# Substitutions in an antibody Fv against ribosomal protein uL13

The target was large ribosomal subunit protein uL13 from the TACK group.

Target sequence: MTVIDAENSIAGRLASIVAKRLLEGERIIIVNAEKAVISGNRKSVINEFKSMLEIKTLRNPKRGPKRSRRPDKILKDIVWGMLPKHNYRGRSAFKRLKVYIGFPDEFKKFKVEKIAEADISRLKGKYVYLGDVAKEIGWRGL

Starting Fv, numbered sequentially along each chain: VH: QVQLVQSGAEVKKPGASVKVSCKAFGYTFTVYNIHWVRQAPGQGLEWVGWIDPDDGDTNYAQKFQGRVTMTRDTSISTAYMELSRLRSDDTAVYYCARFSLIFEKLDIWGQGTMVTVSS VL: DIQMTQSPSSVSASVGDRVTIACRASESIVTLLNWYQQRPGKAPQLLIYAASVLASGVPSRFSGSGSGTDFTLTINSLQPEDFATYYCQQSDDEPLTFGGGTKLEIK

Folding the sequences together gives this model.
């Protein structure tokens, strides 16, 4: 089992590395999901997420607005978007992933890994925290 | 249906300018950056730059700095690329493509606009 | 700028063959590599993103692998529609750069 800290990590780059390691058989816990970042202009990033969620909402038009907009669910969905969906390997890999807002005490005893290749220092432009994106699309915060 | 539709082929003389249009359909135009990529006949793909249609911000490859201007008209969901002081080696097909910030990919491409620069 | 080197520049193959195309980055791009298919006279189409993830509607005979600097596109059991030119492209840093292309021709 591996504990990965998403703080100041570029969400898409982190997710691609996590997806690969899940397919290799790792069980992964991601903490601080709200502190992951998306590269780009704040308004543009938020609008892209709103567009994605509108597509999902249209498939289920009777569902209310209470569908979770939580940063942990968002990050988990990004990882899912990077796993093969046509076979058991991708679904099994996805089951080995847990994602959390904040850093639950039960995982503080484990060695925490940072993914250097996903670090925010690789960005040269604007970015927005996933927690802020989530709040703009309906997450109450905490 | 999500698509990008570009203006028709252009024939220009050296020293002239060309302005290529790229109209978006089936998605909210201001949500995604528009990248421009060109391909000389029989050659590979070369990145020109991008425009953020929301605020008009741009970034150009150094090679095109000072000769390219990217603009947009959000009222008609259309991006534009203007290339000035054309040379014969600017002869290429010019593509617009939509860029996803979340997945860092060019997921929808226009059909291309052939620009021919000849004496 | 990050240079992308593609090999081979062309390959001749028959329907049903397995083909492997290589792409190398001049510095680590982690998994920020996309593959595009371009049929003659057509625009490029996204085939694979994040090194290994198939774009929507892409057949499972296509696969991508690699991370860091070395990447591979594999096509299992070639079909007539697969004869095209393939480009890799990195999204790690601007300017975005493409490999030189691999032309896949029917034998």
């Amino acid at each position: 089992m591996t504990v990965i800290d998403a703080e100041n990590s570029i969400a898409g780059r982190l997710a691609s590395i996590v997806a690969k390691r899940l397919l290799e058989g790792e069980r992964i816990i991601i903490v601080n999901a709200e502190k992951a970042v998306i590269s780009g202009n704040r308004k543009s990033v938020i609008n892209e997420f709103k567009s994605m969620l509108e597509i999902k909402t249209l498939r289920n038009p009777k569902r209310g607005p209470k569908r979770s907009r939580r940063p942990d669910k968002i990050l988990k969905d990004i990882v899912w978007g990077m796993l093969p969906k046509h076979n058991y390997r991708g679904r099994s890999a996805f089951k080995r992933l847990k994602v959390y807002i904040g850093f639950p005490d039960e995982f503080k005893k484990f060695k925490v890994e940072k993914i250097a290749e996903a670090d925010i220092s690789r960005l040269k432009g604007k970015y927005v925290y996933l927690g802020d994106v989530a709040k703009e699309i309906g997450w109450r915060g905490l | 249906q999500v698509q990008l539709v570009q203006s028709g082929a252009e024939v220009k003389k050296p020293g002239a300018s060309v302005k290529v249009s790229c109209k978006a359909f089936g998605y909210t135009f201001t949500v995604y950056n528009i990248h421009w990529v060109r391909q000389a006949p029989g050659q590979g793909l070369e990145w020109v730059g991008w425009i953020d249609p929301d605020d008009g911000d741009t970034n150009y490859a150094q090679k095109f700095q000072g000769r390219v201007t990217m603009t947009r008209d959000t009222s008609i969901s259309t991006a534009y690329m203007e290339l000035s002081r054309l040379r014969s080696d600017d002869t290429a097909v010019y593509y617009c493509a939509r860029f996803s910030l979340i997945f860092e990919k060019l997921d929808i491409w226009g059909q291309g606009t052939m620009v021919t620069v000849s004496s | 700028d990050i240079q992308m080197t593609q090999s081979p520049s062309s390959v001749s193959a028959s329907v049903g063959d397995r083909v492997t195309i290589a792409c190398r980055a001049s510095e680590s791009i982690v998994t920020l590599l996309n593959w595009y298919q371009q049929r003659p006279g057509k625009a490029p189409q996204l085939l694979i993103y994040a090194a290994s993830v198939l774009a929507s509607g892409v057949p499972s005979r296509f696969s991508g692998s690699g991370s860091g600097t070395d990447f591979t596109l594999t096509i299992n059991s070639l079909q007539p529609e697969d004869f095209a030119t393939y480009y890799c492209q990195q999204s790690d840093d601007e300017p975005l750069t493409f490999g030189g292309g691999t032309k896949l021709e029917i034998k």

All structures and binding outcomes here were predicted by computation, and none was measured.

## 1. Heavy-chain Asp54 to Asn

As a result of changing heavy-chain Asp54 to Asn, predicted affinity decreased. This CDR-H2 aspartate had formed a salt bridge with target Lys43. Asparagine kept the shape without the charge, a plausible cost, although the candidate could not be placed reliably on the target.

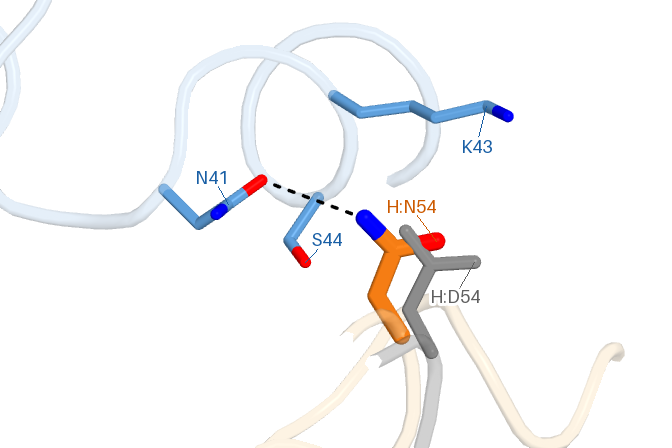
Heavy-chain Asp54 (gray) to Asn (orange), with target Asn41, Lys43 and Ser44 (blue). Only one of the repeated predictions is pictured each time, with dashes for its possible hydrogen bonds; some don't hold up in repeat predictions, and the text doesn't count them.

## 2. Heavy-chain Ser100 to Val

With heavy-chain Ser100 changed to Val, affinity was expected to decrease. In CDR-H3, serine had hydrogen-bonded to target Glu48. The new arrangement was uncertain, but valine had no hydroxyl to offer that carboxylate.

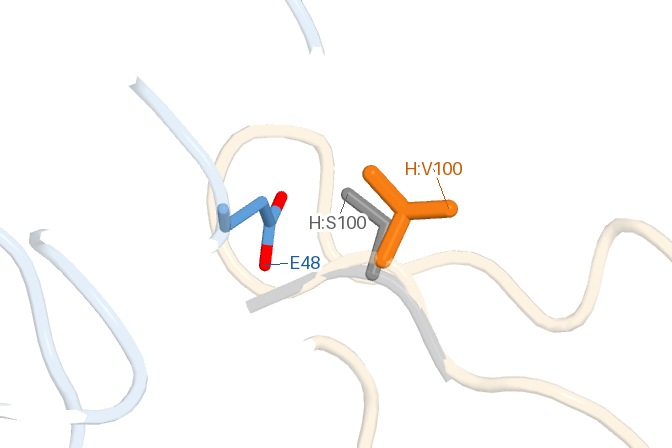
Heavy-chain Ser100 to Val, with target Glu48.

## 3. Heavy-chain Ile102 to Val

Heavy-chain Ile102 to Val amounted to a downgrade in predicted binding. This CDR-H3 isoleucine had nestled against target Glu48, Phe49 and Ile78, all in helices. The shorter valine may have filled that space less well, though no dependable structure showed it.

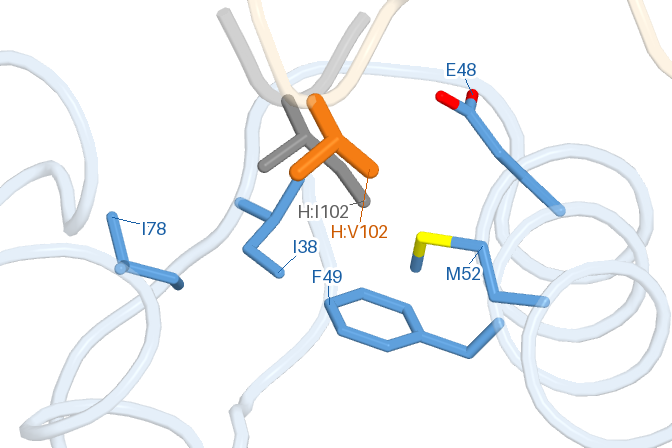
Heavy-chain Ile102 to Val, with target Ile38, Glu48, Phe49, Met52 and Ile78.

## 4. Heavy-chain Asp54 to Gly

Where heavy-chain Asp54 was changed to Gly, computed affinity slipped. The model settled on no clear binding mode. Removing the side chain presumably sacrificed both its packing and its charge pairing with target Lys43, and the starting design remained the template.

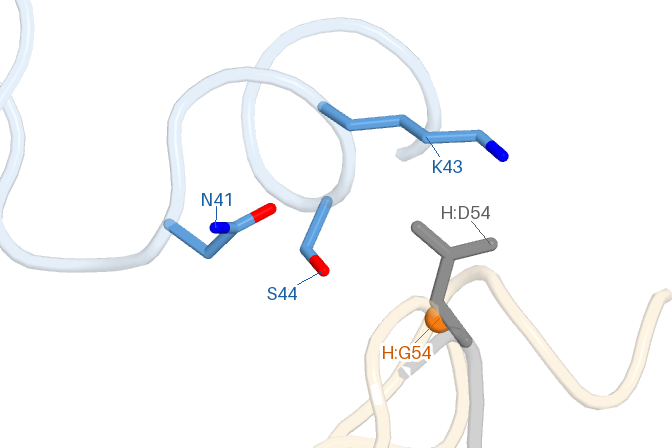
Heavy-chain Asp54 to Gly, with target Asn41, Lys43 and Ser44.

## 5. Light-chain Thr31 to Leu

The light-chain Thr31 to Leu candidate, set against the template, was a stronger predicted binder. In CDR-L1, threonine had hydrogen-bonded to target Ser16, whereas leucine lay along the target helix against Ser16, Ile17 and Lys20. Broader nonpolar packing apparently outweighed the lost bond. This candidate became the template.

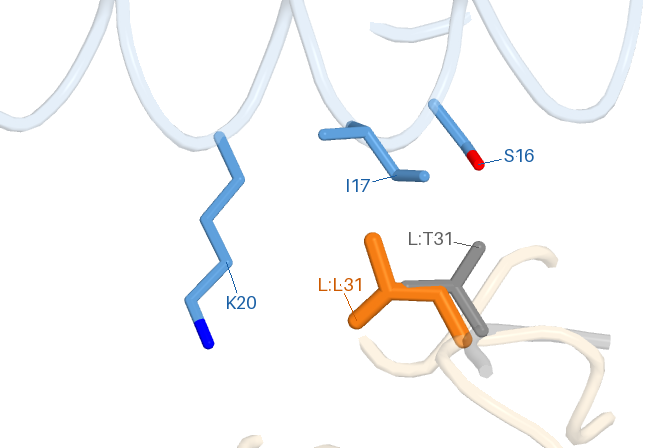
Light-chain Thr31 to Leu, with target Ser16, Ile17 and Lys20.

## 6. Heavy-chain Asp54 to Gln

As a result of changing heavy-chain Asp54 to Gln, modelled affinity fell sharply. Neutral glutamine could not retain the salt bridge to target Lys43. Its extra length may also have fitted poorly, but the structure was too uncertain to tell.

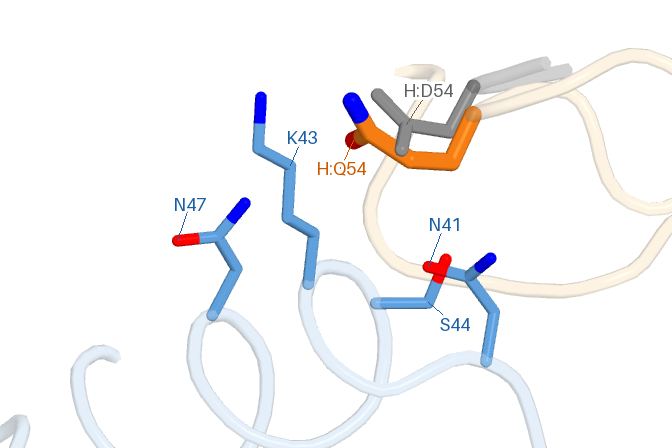
Heavy-chain Asp54 to Gln, with target Asn41, Lys43, Ser44 and Asn47.

## 7. Heavy-chain Asp57 to Glu and Ser100 to Glu, light-chain Leu31 to Thr

With heavy-chain Asp57 to Glu, heavy-chain Ser100 to Glu and light-chain Leu31 to Thr combined, affinity was expected to drop steeply. In the template, Asp57 of CDR-H2 had formed a salt bridge with target Lys126, Ser100 had bonded to target Glu48, and Leu31 had covered the target helix around Ile17. No trustworthy complex emerged. Repulsion between the new Glu100 and target Glu48 was plausible, but no single substitution could be blamed.

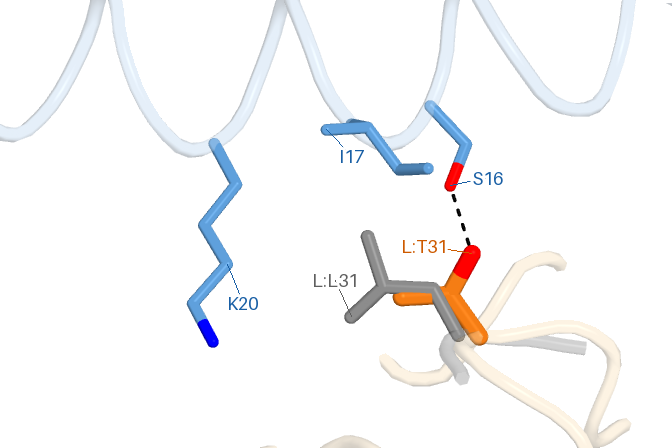
Light-chain Leu31 to Thr, with target Ser16, Ile17 and Lys20.

## 8. Light-chain Leu31 to Val

Light-chain Leu31 to Val counted as a downgrade to computed binding. Leucine had spanned target Ser16, Ile17 and Lys20. Valine's placement remained doubtful, but it is short and branched like threonine, which suggested that reach mattered as well as nonpolar character.

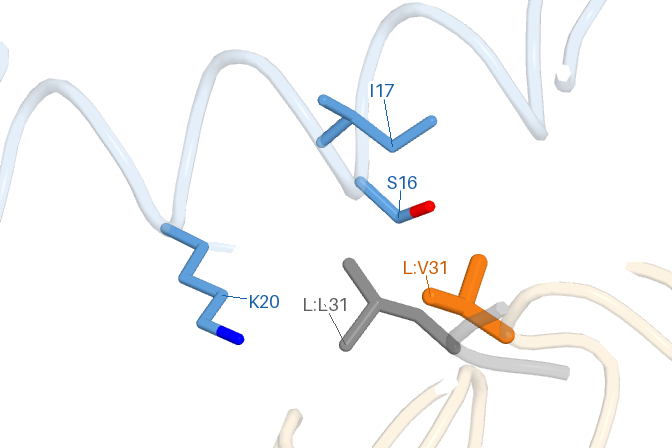
Light-chain Leu31 to Val, with target Ser16, Ile17 and Lys20.

## 9. Heavy-chain Asp54 to Ser and Phe103 to Tyr, light-chain Val30 to Gly

Where heavy-chain Asp54 to Ser, heavy-chain Phe103 to Tyr and light-chain Val30 to Gly were made together, predicted affinity climbed. Ser54 exchanged the salt bridge with target Lys43 for a hydrogen bond to target Ser44. In CDR-H3, Tyr103 rested on target Met82, as phenylalanine had. In CDR-L1, Gly30 gave up valine's packing against target Ile17 and Glu117 and only grazed target Arg122.

All three entered the template, and none could be credited alone. The charge at heavy-chain position 54 was evidently dispensable in this combination, perhaps because serine found another partner.

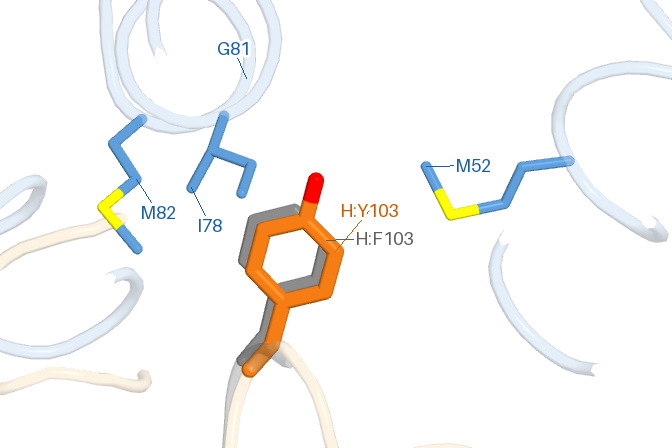
Heavy-chain Phe103 to Tyr, with target Met52, Ile78, Gly81 and Met82.

## 10. Heavy-chain Tyr32 to Ser

The heavy-chain Tyr32 to Ser candidate was predicted to bind about as well as the template. The CDR-H1 ring had leaned on target Glu48, which serine scarcely reached, and neighboring heavy-chain Val31 lost its contact with target Ser51. That packing seemed to contribute little. The template kept Tyr32.

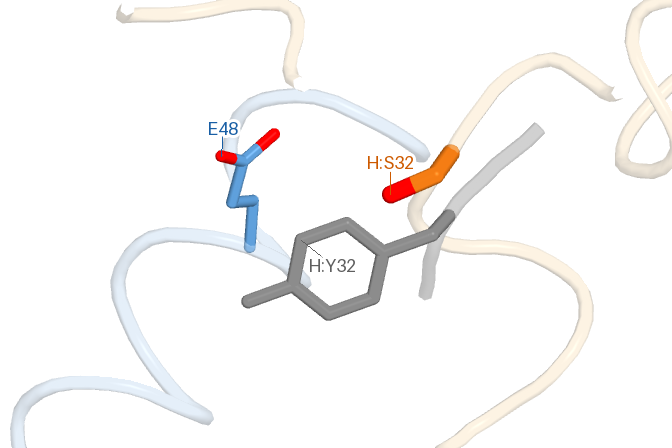
Heavy-chain Tyr32 to Ser, with target Glu48.

## 11. Heavy-chain Ser100 to Lys

As a result of changing heavy-chain Ser100 to Lys, computed affinity decreased greatly. Lysine might have replaced serine's hydrogen bond to target Glu48 with a salt bridge, yet no convincing complex was found. Taken with the valine result, this suggested a site suited to a small polar group.

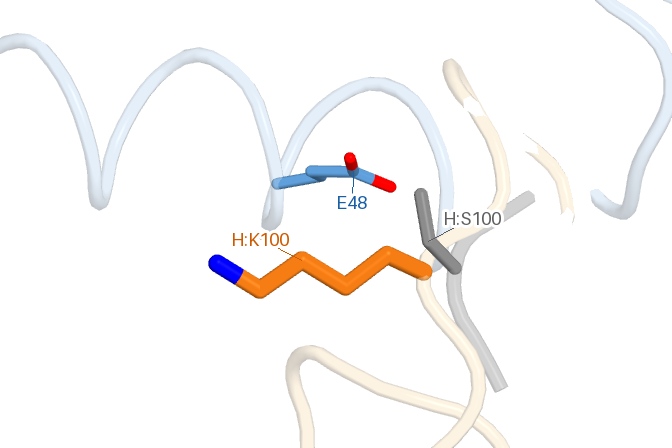
Heavy-chain Ser100 to Lys, with target Glu48.

## 12. Light-chain Tyr49 to Trp

With light-chain Tyr49 changed to Trp, affinity was expected to increase. This framework tyrosine had only brushed target Gly81 and Met82 in the template. The larger indole settled against Met82, whose flexible, sulfur-containing side chain plausibly suited an aromatic face. Trp49 was carried forward, although heavy-chain Val31 lost its packing with target Ser51.

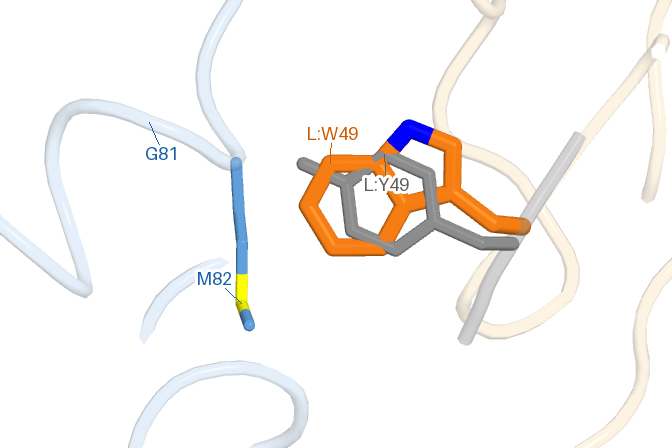
Light-chain Tyr49 to Trp, with target Gly81 and Met82.

## 13. Light-chain Leu32 to Ser

Light-chain Leu32 to Ser amounted to an upgrade in modelled binding. The CDR-L1 leucine had pressed against target Arg13. Serine hardly met it, but light-chain Ser91 in CDR-L3 gained a backbone hydrogen bond with that arginine. Removing bulk may have let the arginine engage CDR-L3 more closely. Ser32 joined the template.

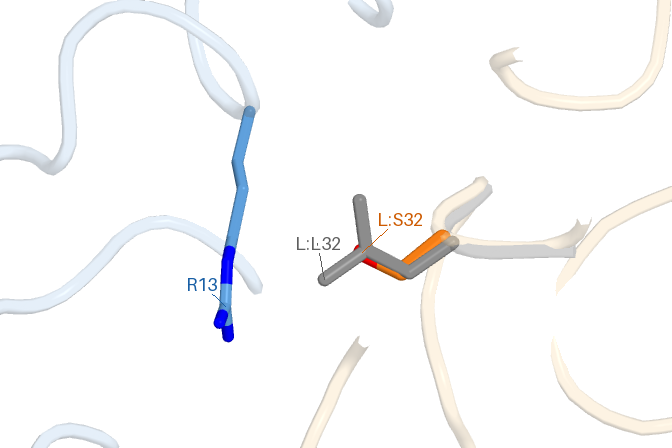
Light-chain Leu32 to Ser, with target Arg13.

## 14. Light-chain Trp49 to Tyr

Where light-chain Trp49 was returned to Tyr, predicted affinity was roughly preserved. Packing against target Met82 gave way to glancing contact with Gly81 and Met82. Tryptophan's earlier advantage thus did not show once light-chain Ser32 was present, and the contacts did not explain why. The template retained Trp49.

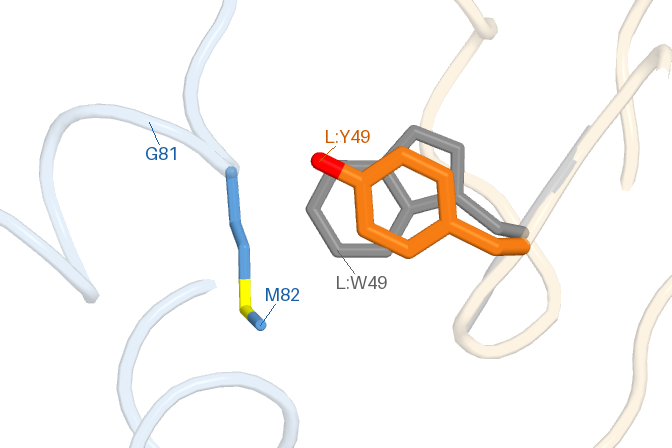
Light-chain Trp49 to Tyr, with target Gly81 and Met82.

## 15. Light-chain Ser32 to Asp

The light-chain Ser32 to Asp candidate, set against the template, was a weaker predicted binder. Aspartate packed against target Arg13 and formed a salt bridge where serine had made little contact, so the contacts alone did not account for the result. With heavy-chain Glu104 and light-chain Asp92 already paired to that arginine, another carboxylate may have crowded like charges together.

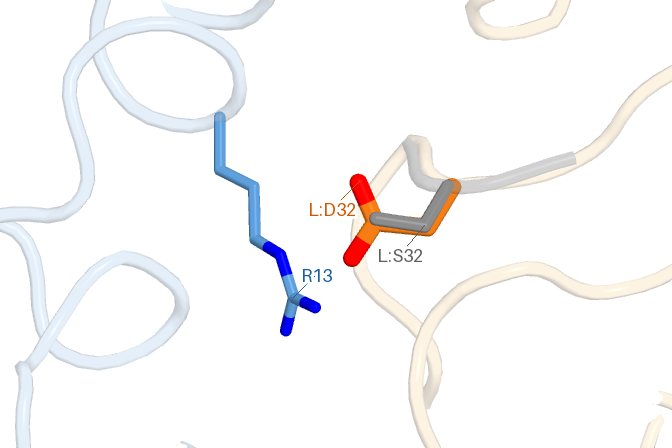
Light-chain Ser32 to Asp, with target Arg13.

## 16. Heavy-chain Ile102 to Lys

As a result of changing heavy-chain Ile102 to Lys, modelled affinity plunged. Lysine still lay against target Phe49 and Ile78, and a backbone hydrogen bond replaced the packing with target Glu48. The likely penalty was drawing a charged group out of water into a nonpolar patch.

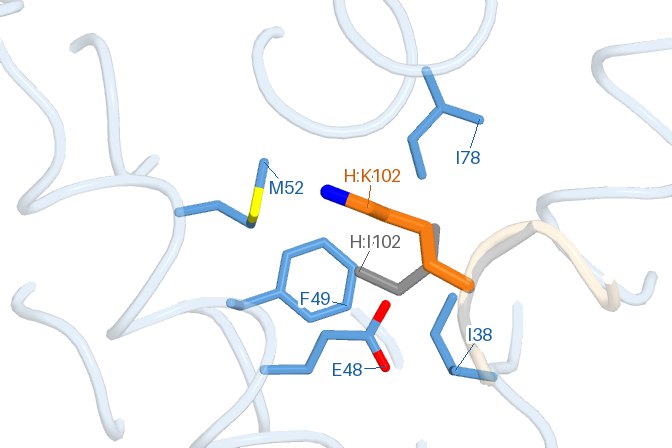
Heavy-chain Ile102 to Lys, with target Ile38, Glu48, Phe49, Met52 and Ile78.

## 17. Light-chain Asp93 to Tyr

With light-chain Asp93 changed to Tyr, affinity was expected to stay about level. This CDR-L3 position traded a salt bridge with target Lys124 for packing against target Arg122, apparently an even exchange. Asp93 stayed in the template.

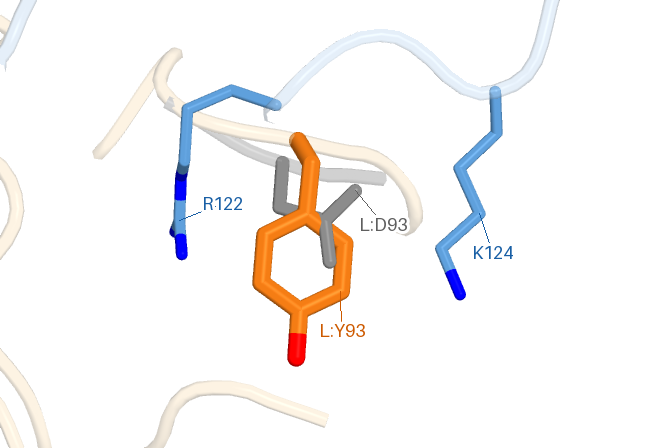
Light-chain Asp93 to Tyr, with target Arg122 and Lys124.

## The resulting design and what the predictions favored

The best design overall was candidate 13, predicted to bind far better than the start and modelled with a confident interface. It differed by heavy-chain Ser54 and Tyr103 and light-chain Gly30, Leu31, Ser32 and Trp49.

Final Fv: VH: QVQLVQSGAEVKKPGASVKVSCKAFGYTFTVYNIHWVRQAPGQGLEWVGWIDPSDGDTNYAQKFQGRVTMTRDTSISTAYMELSRLRSDDTAVYYCARFSLIYEKLDIWGQGTMVTVSS VL: DIQMTQSPSSVSASVGDRVTIACRASESIGLSLNWYQQRPGKAPQLLIWAASVLASGVPSRFSGSGSGTDFTLTINSLQPEDFATYYCQQSDDEPLTFGGGTKLEIK

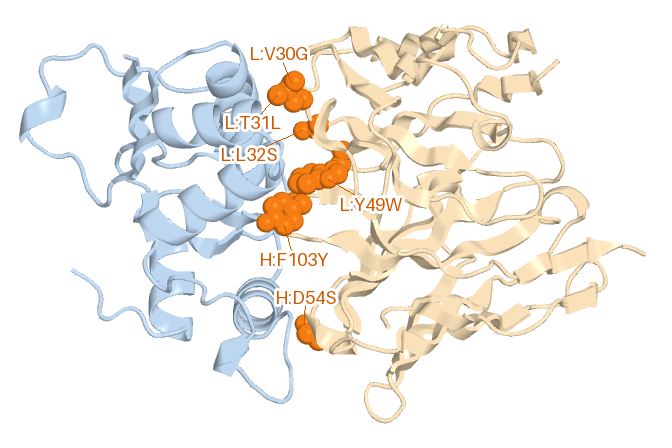
The final complex, with the target pale blue, the binder pale orange and side chains that differ from the start as orange spheres.

In CDR-H3, the predictions favored a small hydrogen-bonding side chain, heavy-chain Ser100, facing target Glu48, and a full-sized nonpolar one, heavy-chain Ile102, against target Phe49 and Ile78. Between them, Leu101, which was never varied, covered target Gly40, Ser44 and Val45. Light-chain position 31 did best with leucine's reach along the target helix. Target Met82 was surrounded by heavy-chain Tyr103 and light-chain Val53 and Trp49, although tyrosine ultimately served about equally at position 49.

The favored design met the target's basic residues with acids: heavy-chain Glu104 and light-chain Asp92 at Arg13, Asp92 also at Arg122, and heavy-chain Asp55 and Asp57 at Lys126. Beside target Arg13, small neutral serine was preferred at light-chain position 32. Heavy-chain position 54 seemed to need a polar partner, either target Lys43 for aspartate or target Ser44 for serine, the latter tested only in combination. Heavy-chain position 32 and light-chain position 93 each tolerated the substitution tried.

The predictions argued against Val or Lys at heavy-chain 100, shortening or positive charge at heavy-chain 102, Asn, Gly or Gln at heavy-chain 54, short branched residues at light-chain 31, and leucine's bulk or a further acid at light-chain 32.